How can a small protein cover a surface where aromatic rings lie among charged side chains? The rings tend to avoid water, but burying a charge is costly unless a polar partner replaces the water it loses. That was the problem posed by this site on bacterial NADH-quinone oxidoreductase. Every structure and outcome here was computed, and none was measured.

The target sequence was: MLKDRIDKALAPLSLEKVAPGDYSKTGYHLEVDADPVKMPQVAQALLGEGCFLESLTALDFPEHFTVVYHFANFRELCRTAVHARVPKGQEAPTISHIYPGANWYEREVYDLFGLKFAGHPNLKRILLPETADFHPLLKDFGATQSDA

The starting minibinder, 68 residues long, was: MEKYSKQFLAEMVNAFLYVEAYGEEPEVTMADLLKMSEEELKEMLKEIGESGDSYSFSNLLKMYDKYL

Modelled complex:
């Protein structure tokens, strides 16, 4: 069962919460709370179980953001919501080197909320919008954006 | 990807509603969405995209331009 494999893969990370969800109500089979600094390891573990990053969103609270990472799997039903609480004024680590699709989501969260993703390869372009672009770095990263 | 399964469409609507409910149980549950037709779900996704409240889901808008 994918849920059990994910539980096993996450166990070494000593996350704050890994608990079953009620899919019929919330739409998620697993609810995970993780310190933001562990998110690259969480993403790596989920990638290793064949999960894709469905979406990346943020919830705005008075003193922090909660970044919500929405994961799914095409072959086995186990939607996983991972919550990372980031105090305002701090950054979250990028996971774009693990999931290339996160590159785009992290840019949008940054544009909407001002939350920076440390190590993100393209935040420079968002902060300094230029119409000229010499580097197609995004096209070949992880080979996941290619839909030829 | 000319078409998505009904379940996938329902899960995309759910992703928005889950965030709108701040990670809690949405008023329209996943079970409710699965009872809807594919056409109803597509209409909901179109309305979500037009509302402007779903900027954090802009990927969903771009994905669904092919189906709307």
């Amino acid at each position: 069962m994918l849920k059990d494999r994910i539980d096993k893969a996450l166990a070494p990370l000593s996350l704050e919460k890994v608990a079953p969800g009620d899919y019929s109500k919330t739409g998620y089979h697993l609810e995970v709370d993780a310190d933001p600094v562990k998110m690259p390891q969480v993403a790596q573990a989920l990638l290793g179980e064949g999960c894709f990053l469905e979406s990346l969103t943020a919830l705005d609270f008075p003193e922090h953001f909660t970044v919500v990472y929405h994961f799914a799997n095409f072959r086995e039903l186990c939607r996983t919501a991972v919550h990372a609480r980031v105090p305002k004024g701090q950054e979250a680590p990028t996971i774009s080197h693990i999931y290339p699709g996160a590159n785009w989501y992290e840019r949008e969260v940054y544009d909407l909320f001002g939350l920076k993703f440390a190590g993100h390869p393209n935040l420079k372009r968002i902060l300094l919008p230029e119409t000229a672009d010499f580097h197609p770095l995004l096209k070949d990263f992880g080979a996941t954006q290619s839909d030829a | 990807m000319e078409k998505y399964s009904k379940q996938f469409l329902a899960e995309m609507v759910n992703a928005f509603l889950y965030v709108e409910a701040y990670g809690e149980e949405p008023e329209v549950t996943m079970a409710d969405l699965l009872k809807m037709s594919e056409e109803e779900l597509k209409e909901m996704l179109k309305e979500i995209g037009e509302s402007g409240d779903s900027y954090s889901f802009s990927n969903l808008l771009k994905m669904y331009d092919k189906y709307l």

The first candidate carried F8L and A15T in helix 1, and its predicted complex was tighter than that of the starting design. Binder F8 had no steady partner, whereas leucine rested against target F74. Binder A15 had only grazed the surface, whereas threonine hydrogen-bonded to target E54 and R79. A hydroxyl plausibly suited those charged neighbors, though either substitution could have supplied the gain. Both were kept.

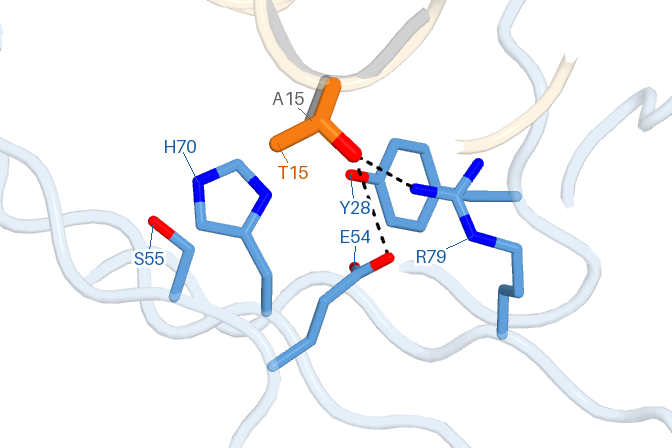
A15T is shown near target E54, H70 and R79, with the old side chain gray, the new one orange and target residues blue. The close-ups each come from a single predicted structure, whose polar contacts are dashed; the description keeps to bonds found in a majority of the models.

Carrying S56R and Y67N in helix 4, the next candidate formed a stronger predicted interaction than the best design so far. Binder S56 had hydrogen-bonded to target E108; the longer, positive arginine made a salt bridge there and lay against target T57. Binder position 67 touched target F52 and F74 both before and after. Charge pairing offered a likely explanation, although this comparison could not separate the substitutions. Both went forward.

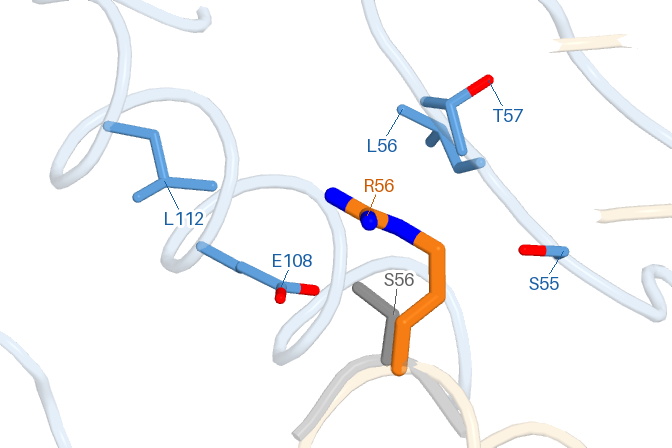
S56R is shown beside target T57 and E108.

Relative to that design, Y18R in helix 1 seemed, in the prediction, to strongly disfavor complex formation. The binder's tyrosine had nestled among target T26, Y28, H70 and A81 and hydrogen-bonded to H83. Arginine retained only the T26 contact, suggesting that a flexible, charged chain was a poor stand-in for a broad ring. Tyrosine stayed.

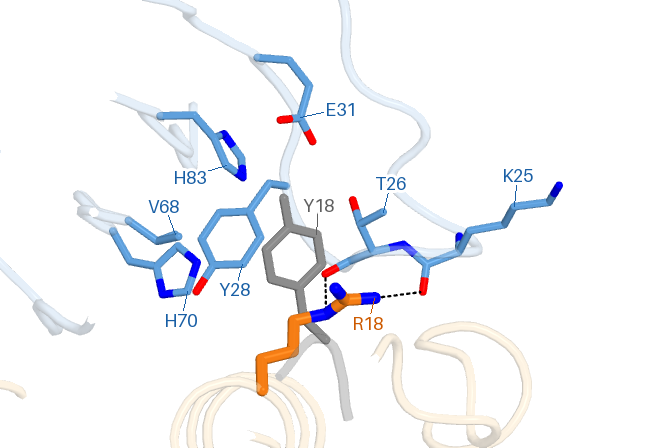
Y18R is shown among target T26, Y28, H70 and H83.

Given N59Q in helix 4, the binder was expected to bind better than the best design so far. Asparagine had contacted target Y105, while glutamine lay against both W104 and Y105. Binder Y55 also gained contact with target W104. One extra methylene apparently helped the side chain span the two rings, and N59Q was kept.

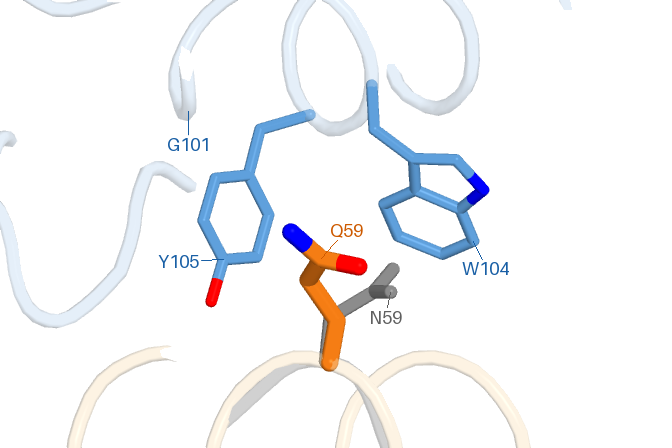
N59Q is shown with target G101, W104 and Y105.

E25S, in a binder loop, made essentially no difference to predicted binding. Glutamate had rested against target K25, whereas serine only brushed K25 and T26. Despite the opposite charges, the original contact seemed to contribute little. The substitution was not retained.

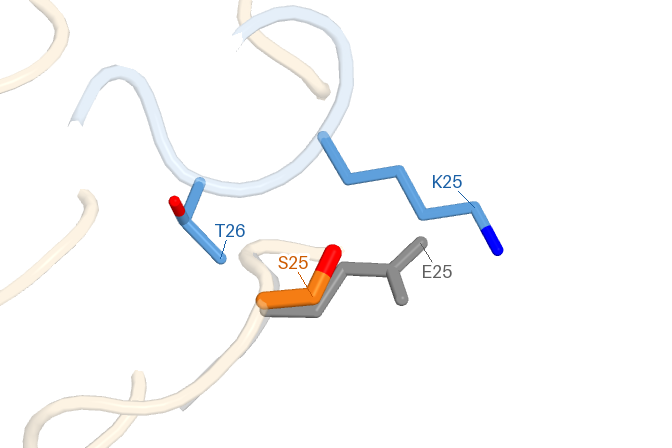
E25S is shown next to target K25 and T26.

With E11Q and T15N in helix 1, the complex was predicted to be far looser than with the best design so far. Binder E11 had hydrogen-bonded to target Y23 and, through its backbone, to R79, while binder T15 had bridged target E54 and R79. This candidate could not be placed reliably, so its contacts were unknown. Removing a charge and reshaping a neighbor may have upset that polar network. Neither substitution was kept.

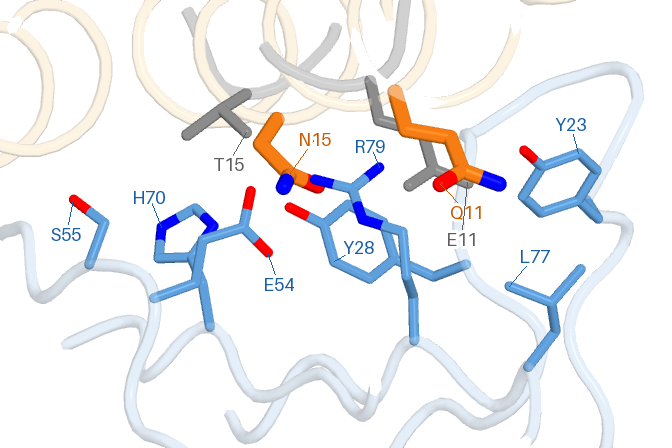
E11Q and T15N are overlaid on the earlier design's pose, near target Y23, E54 and R79.

Carrying N14D in helix 1 and N67M in helix 4, the binder formed a much weaker modelled interaction. Aspartate made a salt bridge with target R79 but lost asparagine's hydrogen bond to the target T26 backbone, perhaps because a carboxylate has no hydrogen to donate. Methionine still touched target F52 and F74, while binder R56 lost its salt bridge. A new charge pair thus guaranteed nothing, and both substitutions were dropped.

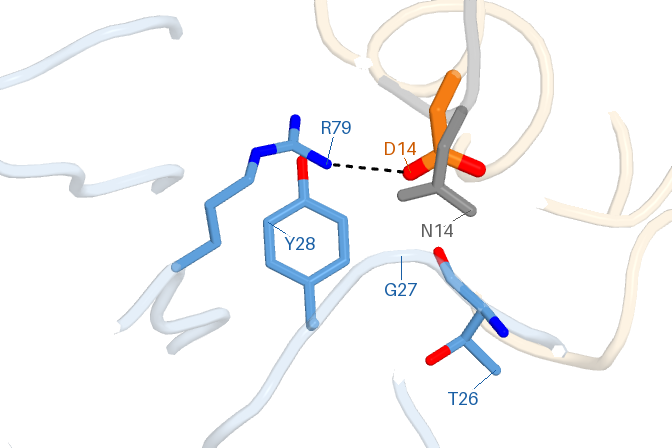
N14D is shown with target T26 and R79.

Relative to the best design so far, Q59W in helix 4 was computed to sharply disfavor complex formation. Tryptophan touched target S55 and Y105, giving up glutamine's contact with W104. Binder L8, Y55 and R56 also lost their packing against target F74, W104 and T57, respectively. The bulky ring probably disturbed the wider fit, and glutamine remained.

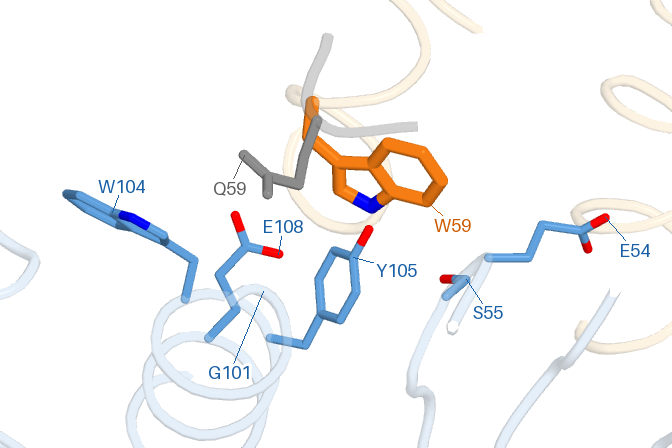
Q59W is shown among target S55, W104 and Y105.

Given E11K in helix 1 and M63Q in helix 4, the binder was expected to bind far worse. No trustworthy arrangement emerged, leaving only the old contacts as clues. Lysine might have been repelled by target R79, and polar glutamine might have poorly replaced methionine against target E54, G101 and Y105. The candidate was set aside.

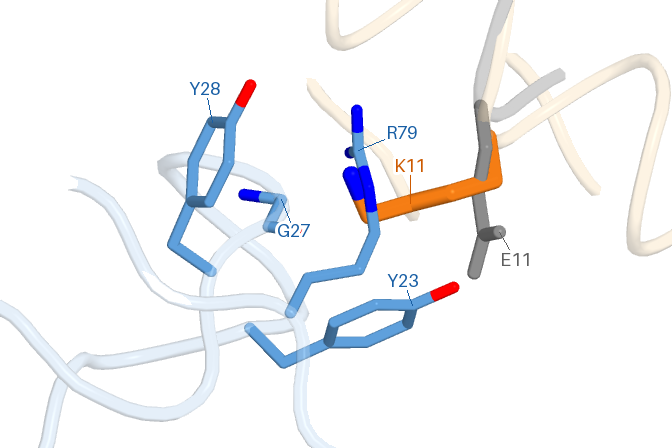
E11K is overlaid on the earlier design's pose, beside target Y23 and R79.

Q59S and M63L, both in helix 4, greatly impaired predicted binding. Serine kept contact with target Y105 and hydrogen-bonded to E108 but no longer reached W104. Leucine merely skimmed target Y105, where methionine had also reached E54 and G101, and the salt bridge from binder R56 disappeared. The shorter side chains seemed unable to cover this patch, and neither went forward.

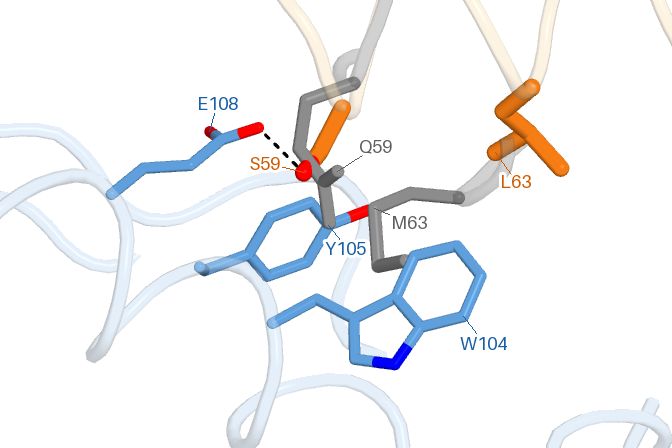
Q59S and M63L are shown near target W104, Y105 and E108, with the old binder overlaid on the new pose.

With E25Q in the loop and Q59E in helix 4, the predicted complex was about as tight as with the best design so far. Binder position 25 still touched target K25, and position 59 still spanned target W104 and Y105. Glutamate and glutamine have similar shapes, so reach probably mattered more than charge at 59. The pair was not adopted.

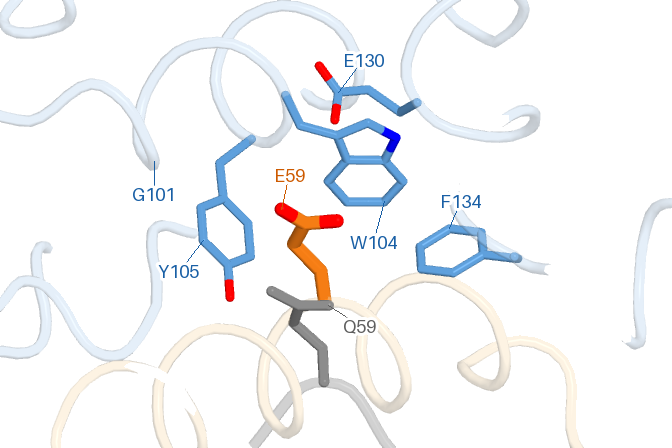
Q59E is shown beside target W104 and Y105.

Carrying M30W in helix 2 and N67I in helix 4, the binder formed a far weaker predicted interaction. Binder M30 had fitted against target Y23, S24 and G27, with backbone hydrogen bonds to S24 and K25, and binder N67 had touched target F52 and F74. Tryptophan might have crowded the backbone pairing, but the candidate's placement was too uncertain to tell, and isoleucine could have contributed. Both were discarded.

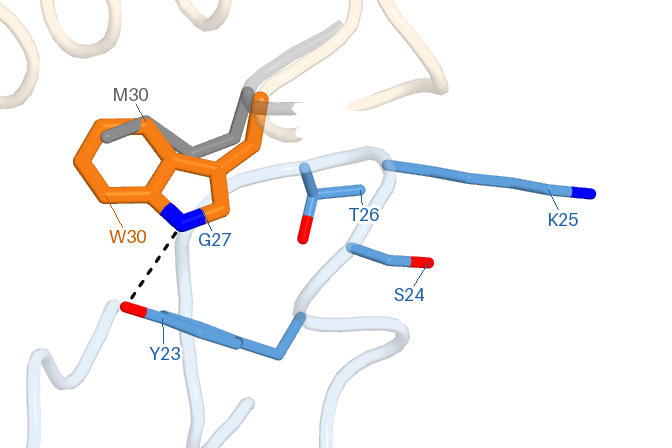
M30W is shown along target Y23 through G27.

Relative to the best design so far, R56S in helix 4 seemed to disfavor the modelled complex. Serine hydrogen-bonded to target E108, but gave up arginine's salt bridge there, its packing against T57 and its hydrogen bond to the L56 backbone. This reversal isolated arginine's benefit, plausibly a matter of both length and charge. Arginine stayed.

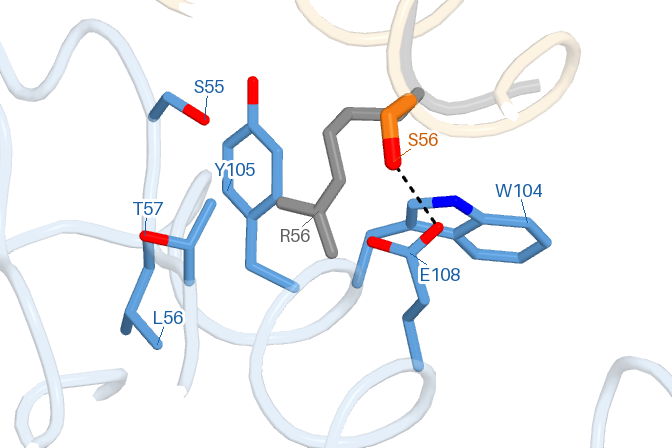
R56S is shown with target L56, T57 and E108.

Given R56G and L60I in helix 4, the binder was expected to bind much worse. Glycine scarcely reached target W104 and E108, leaving arginine's contacts unreplaced, and isoleucine touched target S55 where leucine had touched E54. Glycine may also have destabilized the helix, though each substitution's share was unresolved. Neither was retained.

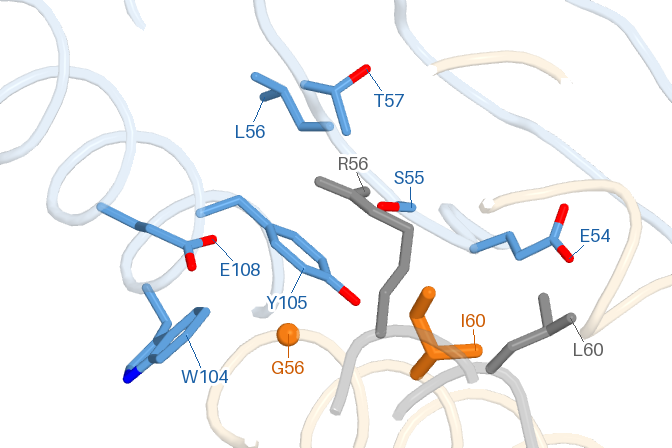
R56G and L60I are shown near target E54, S55, W104 and E108.

N14H and V19I, in helix 1, severely impaired computed binding. Histidine preserved the hydrogen bonds to target R79 and the T26 backbone and added packing against T26, G27 and Y28. Isoleucine, like valine, touched target T57. However, the binder shifted: its Y18 lost target T26 and A81, and its M30 lost a backbone bond to target K25. Added bulk apparently bought local contact at the expense of the overall fit, and the pair was dropped.

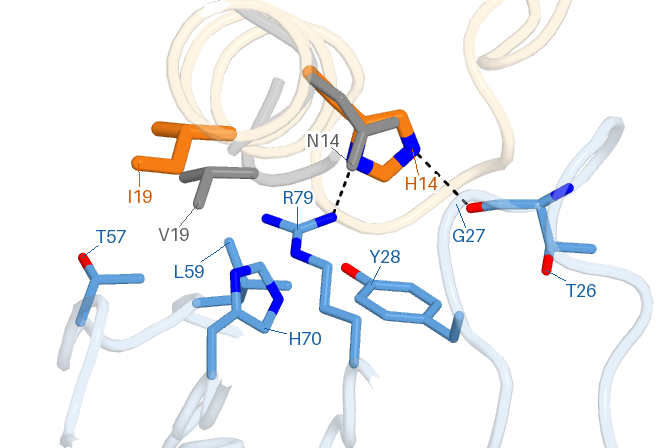
N14H and V19I are shown with target T26, Y28, T57 and R79.

With L8Q in helix 1 and P26A in the loop, the predicted complex was essentially no different in strength from that of the best design so far. Glutamine rested against target F74 as leucine had. Proline had only brushed target K25 and T26, and alanine found no steady partner. Both positions seemed tolerant, but neither substitution was kept.

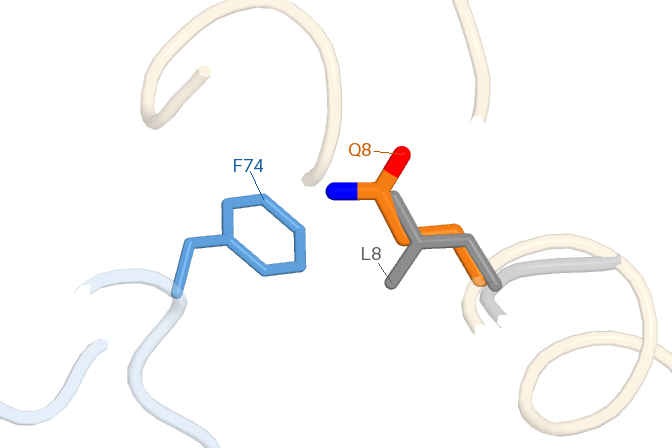
L8Q is shown beside target F74.

The best design overall therefore came from the fourth candidate. It combined F8L, A15T, S56R, N59Q and Y67N, had a confidently modelled interface, and was predicted to bind far better than the start.

Its sequence was: MEKYSKQLLAEMVNTFLYVEAYGEEPEVTMADLLKMSEEELKEMLKEIGESGDSYRFSQLLKMYDKNL

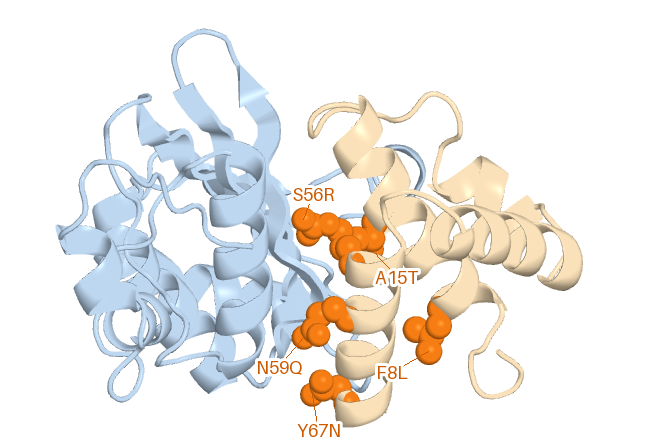
The whole final complex is shown with the target pale blue, the binder pale orange and side chains that differ from the start as orange spheres.

So what did this target want? On binder helix 1, the predictions favored tyrosine at 18 against target Y28 and H70, and a polar network of glutamate at 11, asparagine at 14 and threonine at 15 around target R79. On helix 4, they favored arginine at 56 facing target E108, and a glutamine-sized side chain at 59 across target W104 and Y105. Flexible methionines at binder positions 30 and 63 looked worth preserving, although they, like the polar network, were tested only through paired substitutions. Binder positions 8, 25 and 26 offered some freedom. The predictions argued against arginine at 18, a short side chain at 56, tryptophan at 59, and any new contact that came at the cost of the surrounding fit.